# Editing a minibinder against cytochrome c

The target is cytochrome c from Siphonobacter.

Target sequence: MNKTLLPLLGLVAALFVGTDASAQSKTDPPAEIKALLEKNICLTCHKVNERLVGPAYTDVAKKKYKPEQIVELIYKPKPSNWPGYPPMAPMTQVPKEDAMKIAKWIVSLNAPAKKK

Starting binder: QNPPMDKQLLKDLREAINKMELRVKTKEQRKSFKKLKKQFDKLYKIAKEKGPEGLDEKEKQEFYDTFNKLLQLLQ

This is the structural model for those sequences.
């Protein structure tokens, strides 16, 4: 009676919830954020998951900055925070609203998936 | 002090400049971009010929400064 494969089906269902492939696809920015990143020329130097000219956004998220700190660093970069990378230019023309939305999205990259 | 340059970073900087060029819109931006890109291409050739490690600190500074000026043109 315990030789049926029903426990395996239950485990597969739990894995679908816990291993949601959207965790990897959620490293792709939402359409609004992607548009902001393109508008403000961020993707020329940054990728989400790997280094380019600048650090990956997931590596920025691992620093556990608050969104306000990331906004400040967009306008007043501190190259000493990233000694293995070229110095980032001040991005003084990025609207503050855009910078805050981008910063909140970067912070969200280090959050666990929502249970809801 | 600027970070060491390697072949991958050199390639990535070149590709970034190519992407920036697609975003040039005005005649004024295009004129300025061409001047700075000429300076960048000169430094890029030096880096290719000497190897990335062959750049001295002044050359690296000028390279990254020129790259950042190109980026700031497009803000």
């Amino acid at each position: 009676m315990n030789k049926t494969l029903l426990p395996l089906l239950g485990l597969v269902a739990a894995l679908f919830v816990g291993t949601d492939a959207s965790a990897q696809s959620k490293t792709d920015p939402p359409a609004e954020i992607k548009a902001l990143l393109e508008k403000n020329i961020c993707l020329t130097c940054h990728k989400v998951n790997e280094r380019l000219v600048g650090p990956a956004y997931t590596d920025v998220a691992k620093k556990k900055y608050k969104p306000e700190q990331i906004v400040e660093l967009i306008y007043k970069p501190k190259p000493s925070n990233w000694p293995g990378y070229p110095p980032m230019a001040p991005m003084t023309q990025v609207p503050k609203e855009d910078a805050m939305k981008i910063a909140k999205w970067i912070v969200s990259l280090n959050a666990p998936a929502k249970k809801k | 002090q600027n970070p060491p340059m390697d072949k991958q970073l050199l390639k990535d900087l070149r590709e970034a400049i190519n992407k920036m060029e697609l975003r040039v819109k005005t005649k004024e931006q295009r004129k300025s971009f061409k001047k700075l890109k000429k300076q960048f291409d000169k430094l890029y050739k030096i880096a290719k010929e000497k190897g990335p490690e062959g750049l001295d600190e002044k050359e690296k500074q000028e390279f990254y400064d020129t790259f950042n000026k190109l980026l700031q043109l497009l803000q």

Every structure and binding change here is a computed prediction, not a laboratory measurement.

## The binder's third helix

What verdict would you give leucine 71 to isoleucine? Favourable: predicted binding goes up. This third-helix side chain moves from the target's Ile41 to its Ala89 and Met91, and the binder's Arg23 gains a hydrogen bond to the target's Lys39 backbone. Isoleucine branches closer to the backbone, which may suit this nonpolar patch. The variant becomes the parent sequence, the base for further edits.

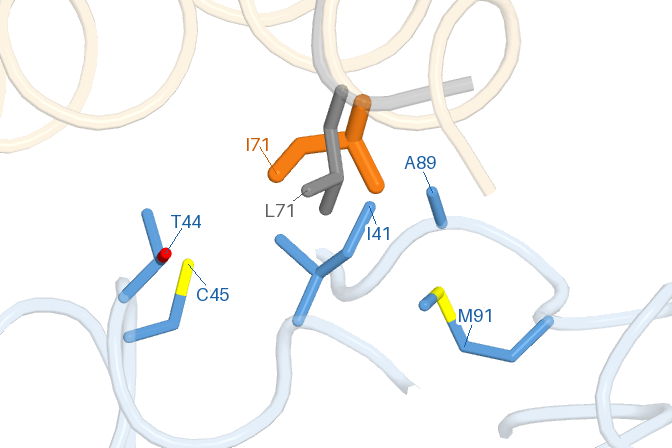
Leucine 71 to isoleucine beside the target's Ile41, Ala89 and Met91, with the old side chain gray, the new one orange and target residues blue. Only one of the repeated predictions is pictured each time, with dashes for its possible hydrogen bonds; the text goes by what most predictions agree on, which may be fewer bonds.

Before I order asparagine 68 to histidine, does it hurt? Yes, predicted binding suffers. One turn from position 71, histidine keeps the hydrogen bond to the target's Pro87 backbone and adds packing on that proline. However, the binder's Gln72 loses the target's Ala89, which may outweigh the gain. The edit is dropped.

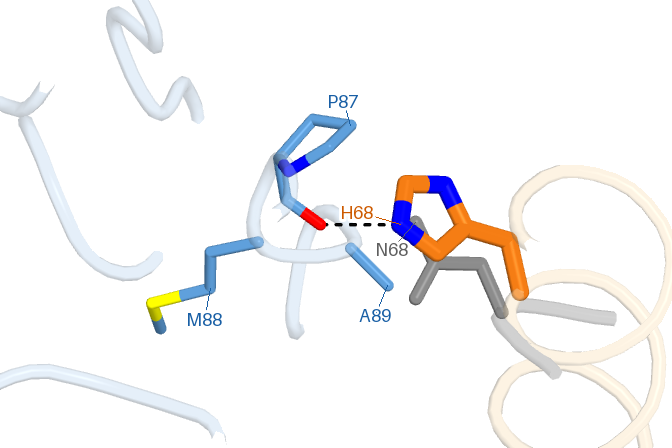
Asparagine 68 to histidine near the target's Pro87 and Ala89.

Would that same edit be worth keeping alongside asparagine 2 to tyrosine, leucine 22 to lysine and lysine 69 to tyrosine? Yes, modelled binding improves, and all four enter the parent sequence. In the N-terminal loop, Tyr2 packs on the target's Pro87, which asparagine only grazed; aromatic rings often sit well against proline. His68 behaves as before, while Lys22 and Tyr69 make no lasting target contact. The binder's Asp12 also gains a salt bridge to the target's Arg51. This round cannot apportion the credit.

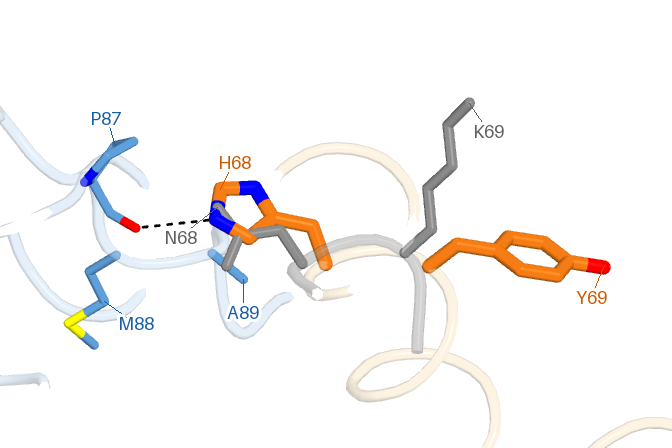
Asparagine 68 to histidine and lysine 69 to tyrosine, with the target's Pro87 and Ala89.

## The first helix and the chain ends

What do aspartate 12 to serine and glutamate 15 to lysine do to the interaction? They tighten it in the prediction, and both join the parent sequence. These first-helix edits give up salt bridges to the target's Arg51 and Lys47, and Lys15 even puts a like charge near Lys47. But Ser12 hydrogen-bonds to the target's Leu52 backbone while still packing on Leu52 and Val53. A close polar fit may be worth more here than charge pairing.

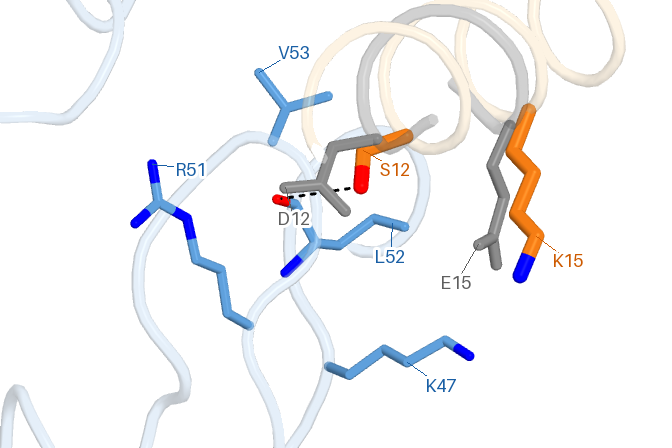
Aspartate 12 to serine and glutamate 15 to lysine, facing the target's Lys47, Arg51, Leu52 and Val53.

Is a variant with glutamine 8 to leucine, arginine 23 to glutamate, leucine 74 to glutamate and glutamine 75 to methionine a stronger binder? No, it is predicted to be much weaker, and is discarded. Position 23 loses its packing on the target's Ile41 and its hydrogen bond to the Glu38 backbone. At the C-terminus, Met75 packs on the target's Asn40, Gln93 and Val94 but lacks glutamine's hydrogen bond to the Gln93 backbone. Positions 8 and 74 remain marginal, so the lost bonds are plausible causes.

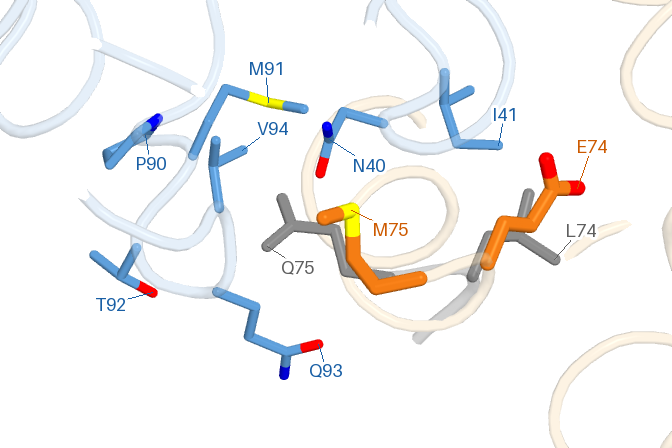
Glutamine 75 to methionine and leucine 74 to glutamate near the target's Asn40, Ile41, Gln93 and Val94.

How would you judge tyrosine 2 to histidine with tyrosine 64 to leucine? Unfavourably: computed binding goes down, and the parent sequence stands. Tyr2 rested on the target's Pro87, and the third helix's Tyr64 on Pro86 and Pro87. Both replacements only brush these prolines, which suggests that broad rings cover them better.

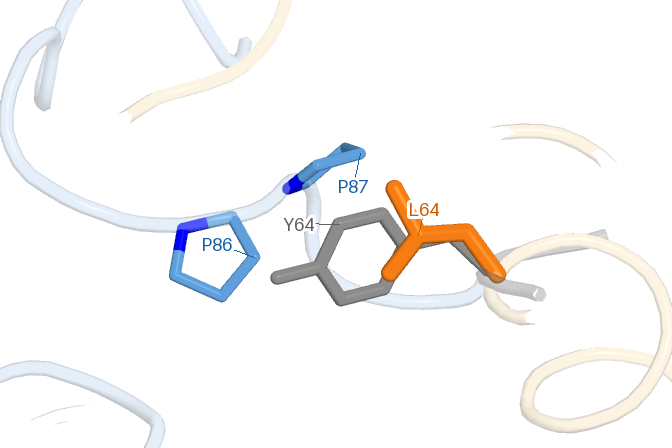
Tyrosine 64 to leucine beside the target's Pro86 and Pro87.

Does tyrosine 2 to aspartate, on its own, do any harm? Yes, predicted binding suffers badly, so it is left out. Short, charged aspartate scarcely reaches the target's Pro87. This single edit supports the idea that the tyrosine's packing matters.

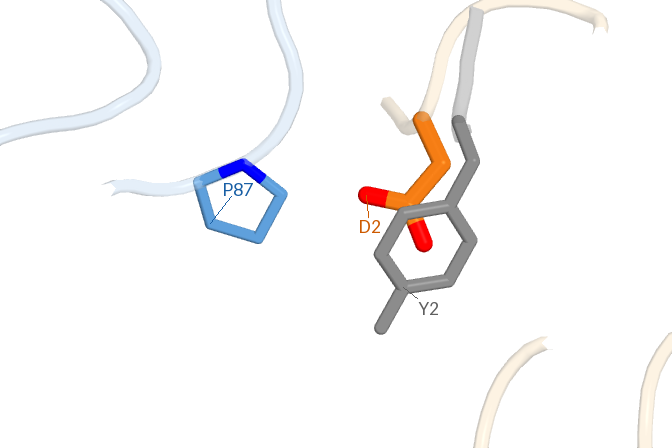
Tyrosine 2 to aspartate beside the target's Pro87.

Are lysine 15 to leucine, alanine 16 to phenylalanine, glutamine 72 to alanine and glutamine 75 to arginine worth adopting? No, modelled binding declines steeply. Leu15 packs on the target's Thr44, and Phe16 reaches beyond Thr44 to Ile41 and Met91. Yet the binder shifts, its Ser12 leaves the target's Leu52 and Val53, and positions 72 and 75 lose their hydrogen bonds with Gln93. The bulky ring may pry the binder out of place, though the other edits could share the blame.

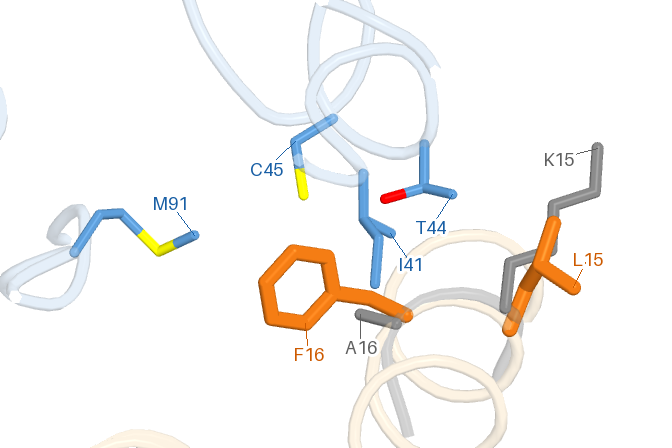
Alanine 16 to phenylalanine and lysine 15 to leucine near the target's Ile41, Thr44 and Met91, with the old binder laid onto the new pose.

What does returning tyrosine 69 to lysine do? It loosens the predicted interaction, so tyrosine stays. Neither residue at this third-helix position holds a contact with the target, and the contacts leave the result unexplained.

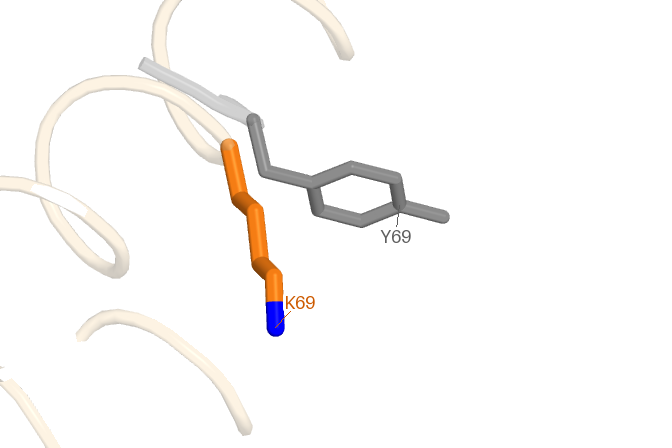
Tyrosine 69 to lysine, with no target residue near enough to draw.

## Around the target's Leu52, Val53 and Pro86

Does changing serine 12 to aspartate again make a stronger binder? No, a weaker one by prediction, and serine remains. Aspartate still packs on the target's Leu52 and Val53, but loses the hydrogen bond to the Leu52 backbone without recovering the Arg51 salt bridge. Its charge may be poorly placed against these nonpolar residues.

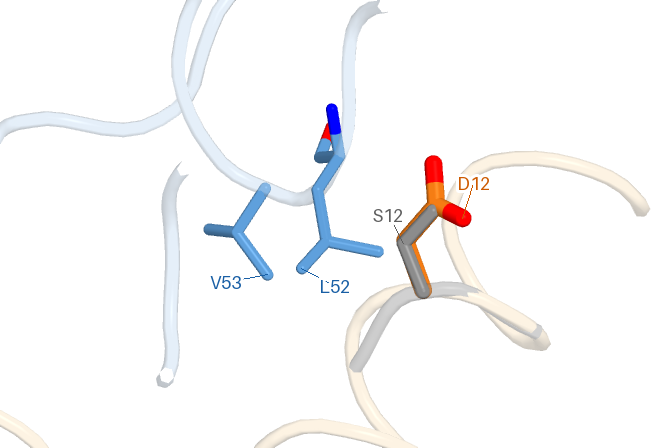
Serine 12 to aspartate against the target's Leu52 and Val53.

What is your verdict on leucine 9 to histidine? Very unfavourable: computed binding falls sharply, and the edit is set aside. Both first-helix side chains pack on the target's Pro86, so the contacts alone do not explain it. Histidine's polarity or flat shape may fit less well.

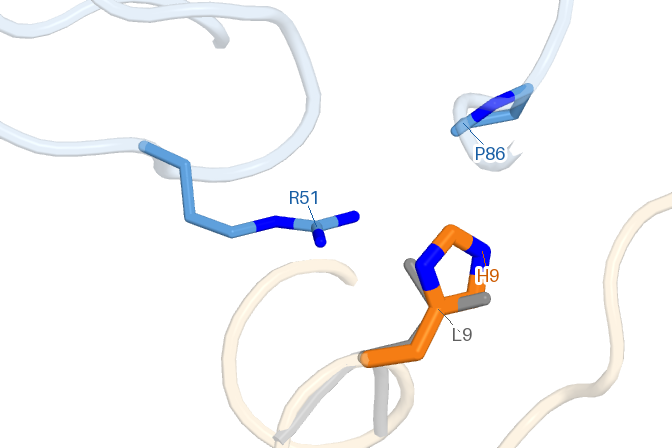
Leucine 9 to histidine near the target's Arg51 and Pro86.

Before I order serine 12 to asparagine with isoleucine 71 to leucine, do they hurt? Yes, predicted binding suffers greatly, and neither is kept. Asn12 retains the hydrogen bond to the target's Leu52 backbone but loses Val53, while Leu71 only skims Ala89 and Met91. The binder's Pro3 and Gln75 also lose their respective holds on the target's Pro86 and Gln93 backbone. Small changes of shape seem to disturb both ends of the interface.

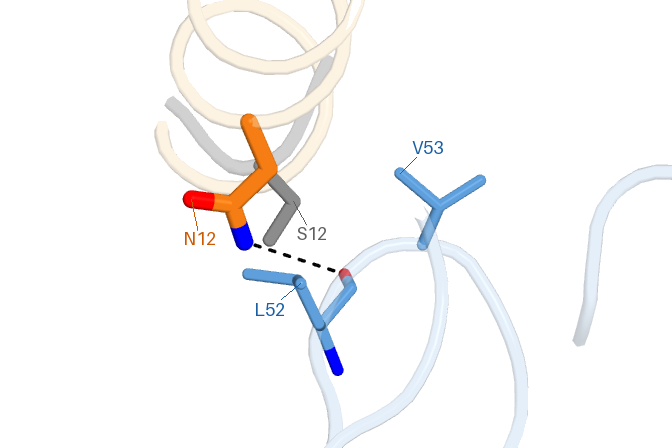
Serine 12 to asparagine beside the target's Leu52 and Val53.

Would you keep proline 3 to isoleucine, lysine 15 to glutamate, tyrosine 44 to glutamate and isoleucine 71 to leucine? No, modelled binding declines heavily. Glu15 restores the salt bridge to the target's Lys47, and position 44, in the second helix, stays clear of the target. But Ile3 abandons the target's Gly84, Tyr85 and Pro86. The binder's Pro4 takes over there, while Tyr2 loses Pro87, and Leu71 again packs poorly. Rigid Pro3 may help position the tyrosine beside it.

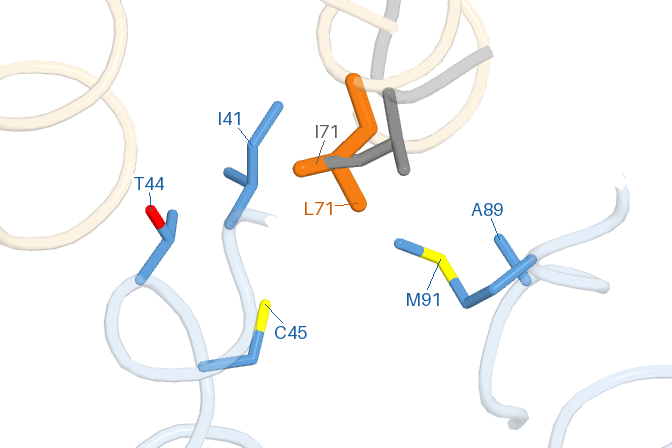
Isoleucine 71 to leucine near the target's Ile41, Thr44, Ala89 and Met91.

What happens with tyrosine 2 to leucine, alanine 16 to serine, tyrosine 64 to isoleucine and histidine 68 to tyrosine? The predicted interaction loosens greatly, and the set is dropped. Ser16 adds a hydrogen bond to the target's Thr44 backbone, and Tyr68 keeps histidine's contacts. However, Leu2 hardly meets the target's Pro87, and Ile64 loses both prolines. Being nonpolar is apparently not enough at those two positions.

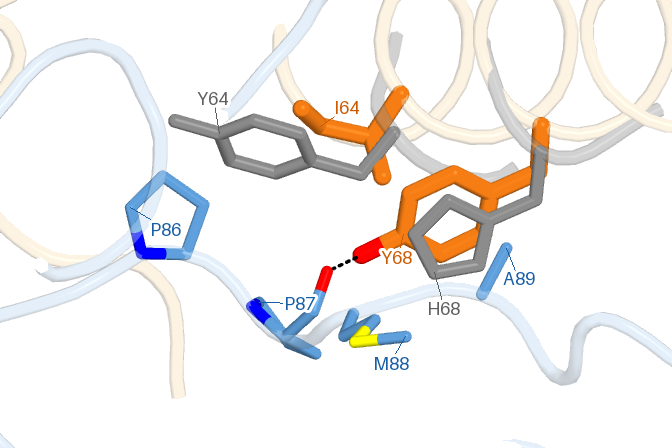
Histidine 68 to tyrosine and tyrosine 64 to isoleucine along the target's Pro86, Pro87 and Ala89.

Is the variant with serine 12 to aspartate and arginine 23 to phenylalanine stronger? No, it is predicted to bind far more weakly, so the parent sequence stays. Asp12 again lacks the bond to the target's Leu52. Phe23 packs on the target's Ile41 but cannot hydrogen-bond to the Glu38 backbone. The drop exceeds that for Asp12 alone, suggesting that arginine's polar tip contributes.

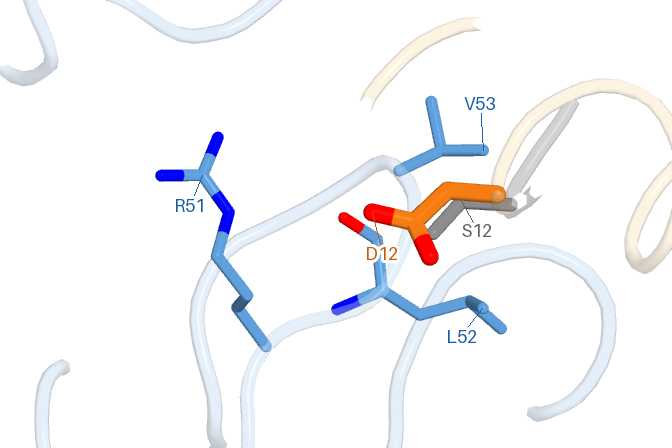
Serine 12 to aspartate near the target's Arg51, Leu52 and Val53.

## Packing along the first and third helices

What verdict does leucine 9 to valine deserve? A very unfavourable one: predicted binding plunges, and leucine stays. The variant finds no reliable placement on the target, so its contacts cannot be read. Valine is shorter and less suited to helices; together with the histidine result, this suggests that packing on the target's Pro86 needs leucine's particular shape.

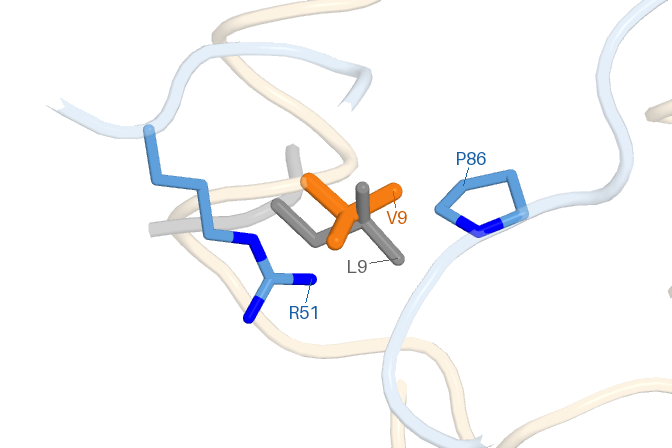
Leucine 9 to valine near the target's Arg51 and Pro86.

Is there any harm in tyrosine 2 to valine, serine 12 to valine, arginine 23 to asparagine and phenylalanine 67 to serine? Yes, computed binding suffers severely, and all are rejected. They replace residues that held the target's Pro87, Leu52, Glu38 and Cys45, respectively. With no trustworthy binding arrangement, no single edit can be blamed.

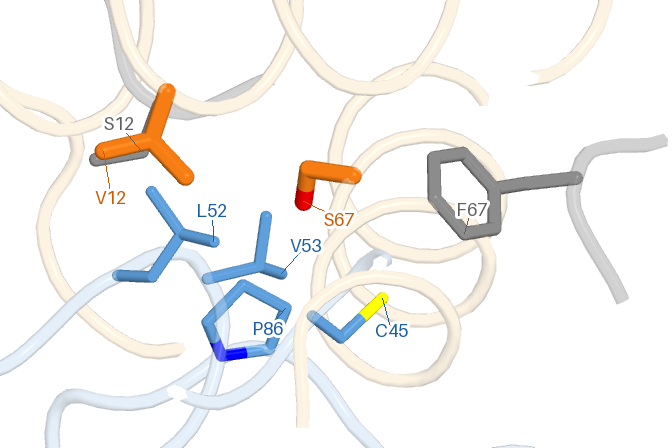
Serine 12 to valine and phenylalanine 67 to serine near the target's Cys45, Leu52 and Val53, with the variant laid onto the earlier design's pose.

Would leucine 13 to valine, lysine 19 to phenylalanine, arginine 23 to asparagine and phenylalanine 67 to methionine be worth keeping? No, modelled binding declines sharply, again without a dependable placement. In the parent sequence, Leu13 packs on the target's Val53, while Lys19 lies on Thr44 and hydrogen-bonds to the Leu43 backbone. Phenylalanine cannot offer that side-chain bond, though any of these edits may contribute.

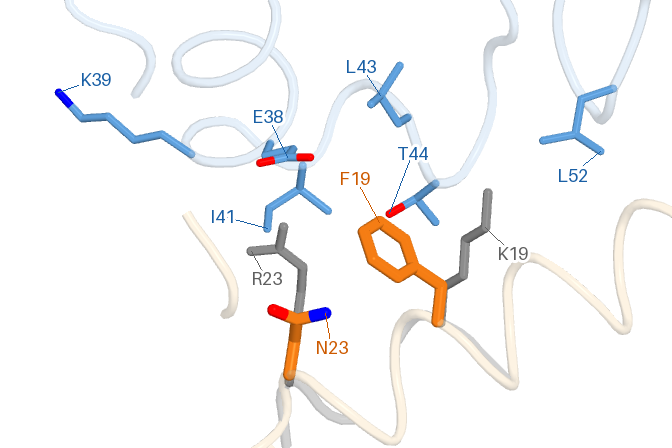
Lysine 19 to phenylalanine and arginine 23 to asparagine near the target's Glu38, Ile41, Leu43 and Thr44.

What does tyrosine 64 to lysine do to the interaction? It loosens it drastically in the prediction, and is not kept. The variant's position on the target is uncertain. A flexible, charged chain is probably a poor substitute for a ring against the target's Pro86 and Pro87, consistent with the packing that leucine and isoleucine lost there.

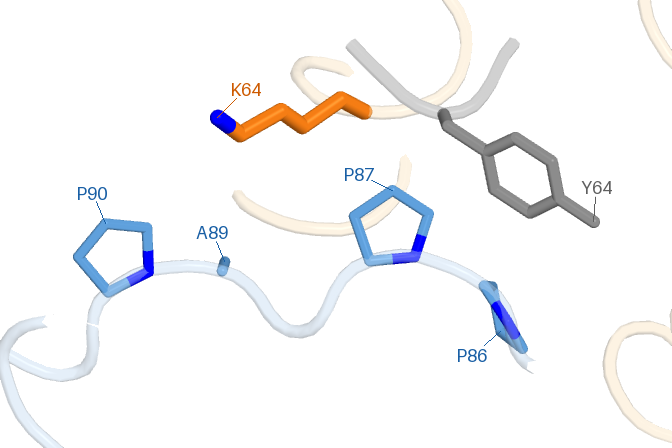
Tyrosine 64 to lysine near the target's Pro86 and Pro87.

## What the target wants

The best design comes from the fourth round. It has a confidently modelled interface and is predicted to bind far better than the starting binder.

Final binder: QYPPMDKQLLKSLRKAINKMEKRVKTKEQRKSFKKLKKQFDKLYKIAKEKGPEGLDEKEKQEFYDTFHYLIQLLQ

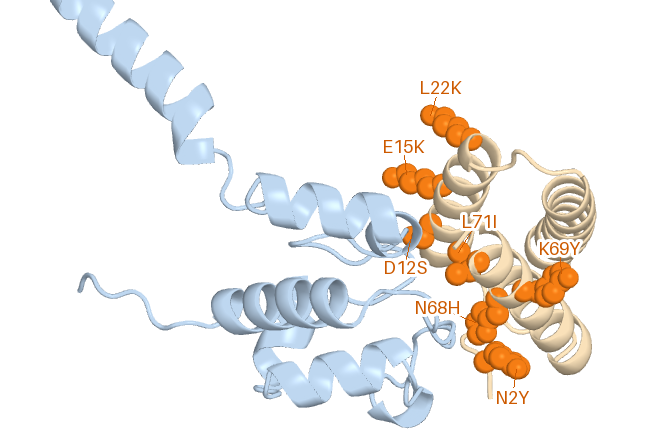
The whole final complex, with the target pale blue, the binder pale orange and side chains that differ from the start as orange spheres.

The predictions favor close coverage of the target's loop from Gly84 to Pro87, using the binder's Tyr2, Pro3, Leu9 and Tyr64. They also favor isoleucine at 71 against the target's Ala89 and Met91, and a small serine at 12 against Leu52 and Val53. Tyr69 helps for reasons the contacts do not show.

Other preferences are less certain because they rest on combined edits. The binder's Leu13 and Phe67 supply nonpolar packing, while Lys19, Arg23 and Gln75 supply long polar side chains that reach the target's backbone. His68 does so too, but is predicted to hurt when introduced alone.

The predictions argue against charged or smaller replacements for the tyrosines at 2 and 64, against histidine or valine at 9, and tentatively against bulk at 16. On this target, they favor snug packing and backbone hydrogen bonds over salt bridges gained at their expense.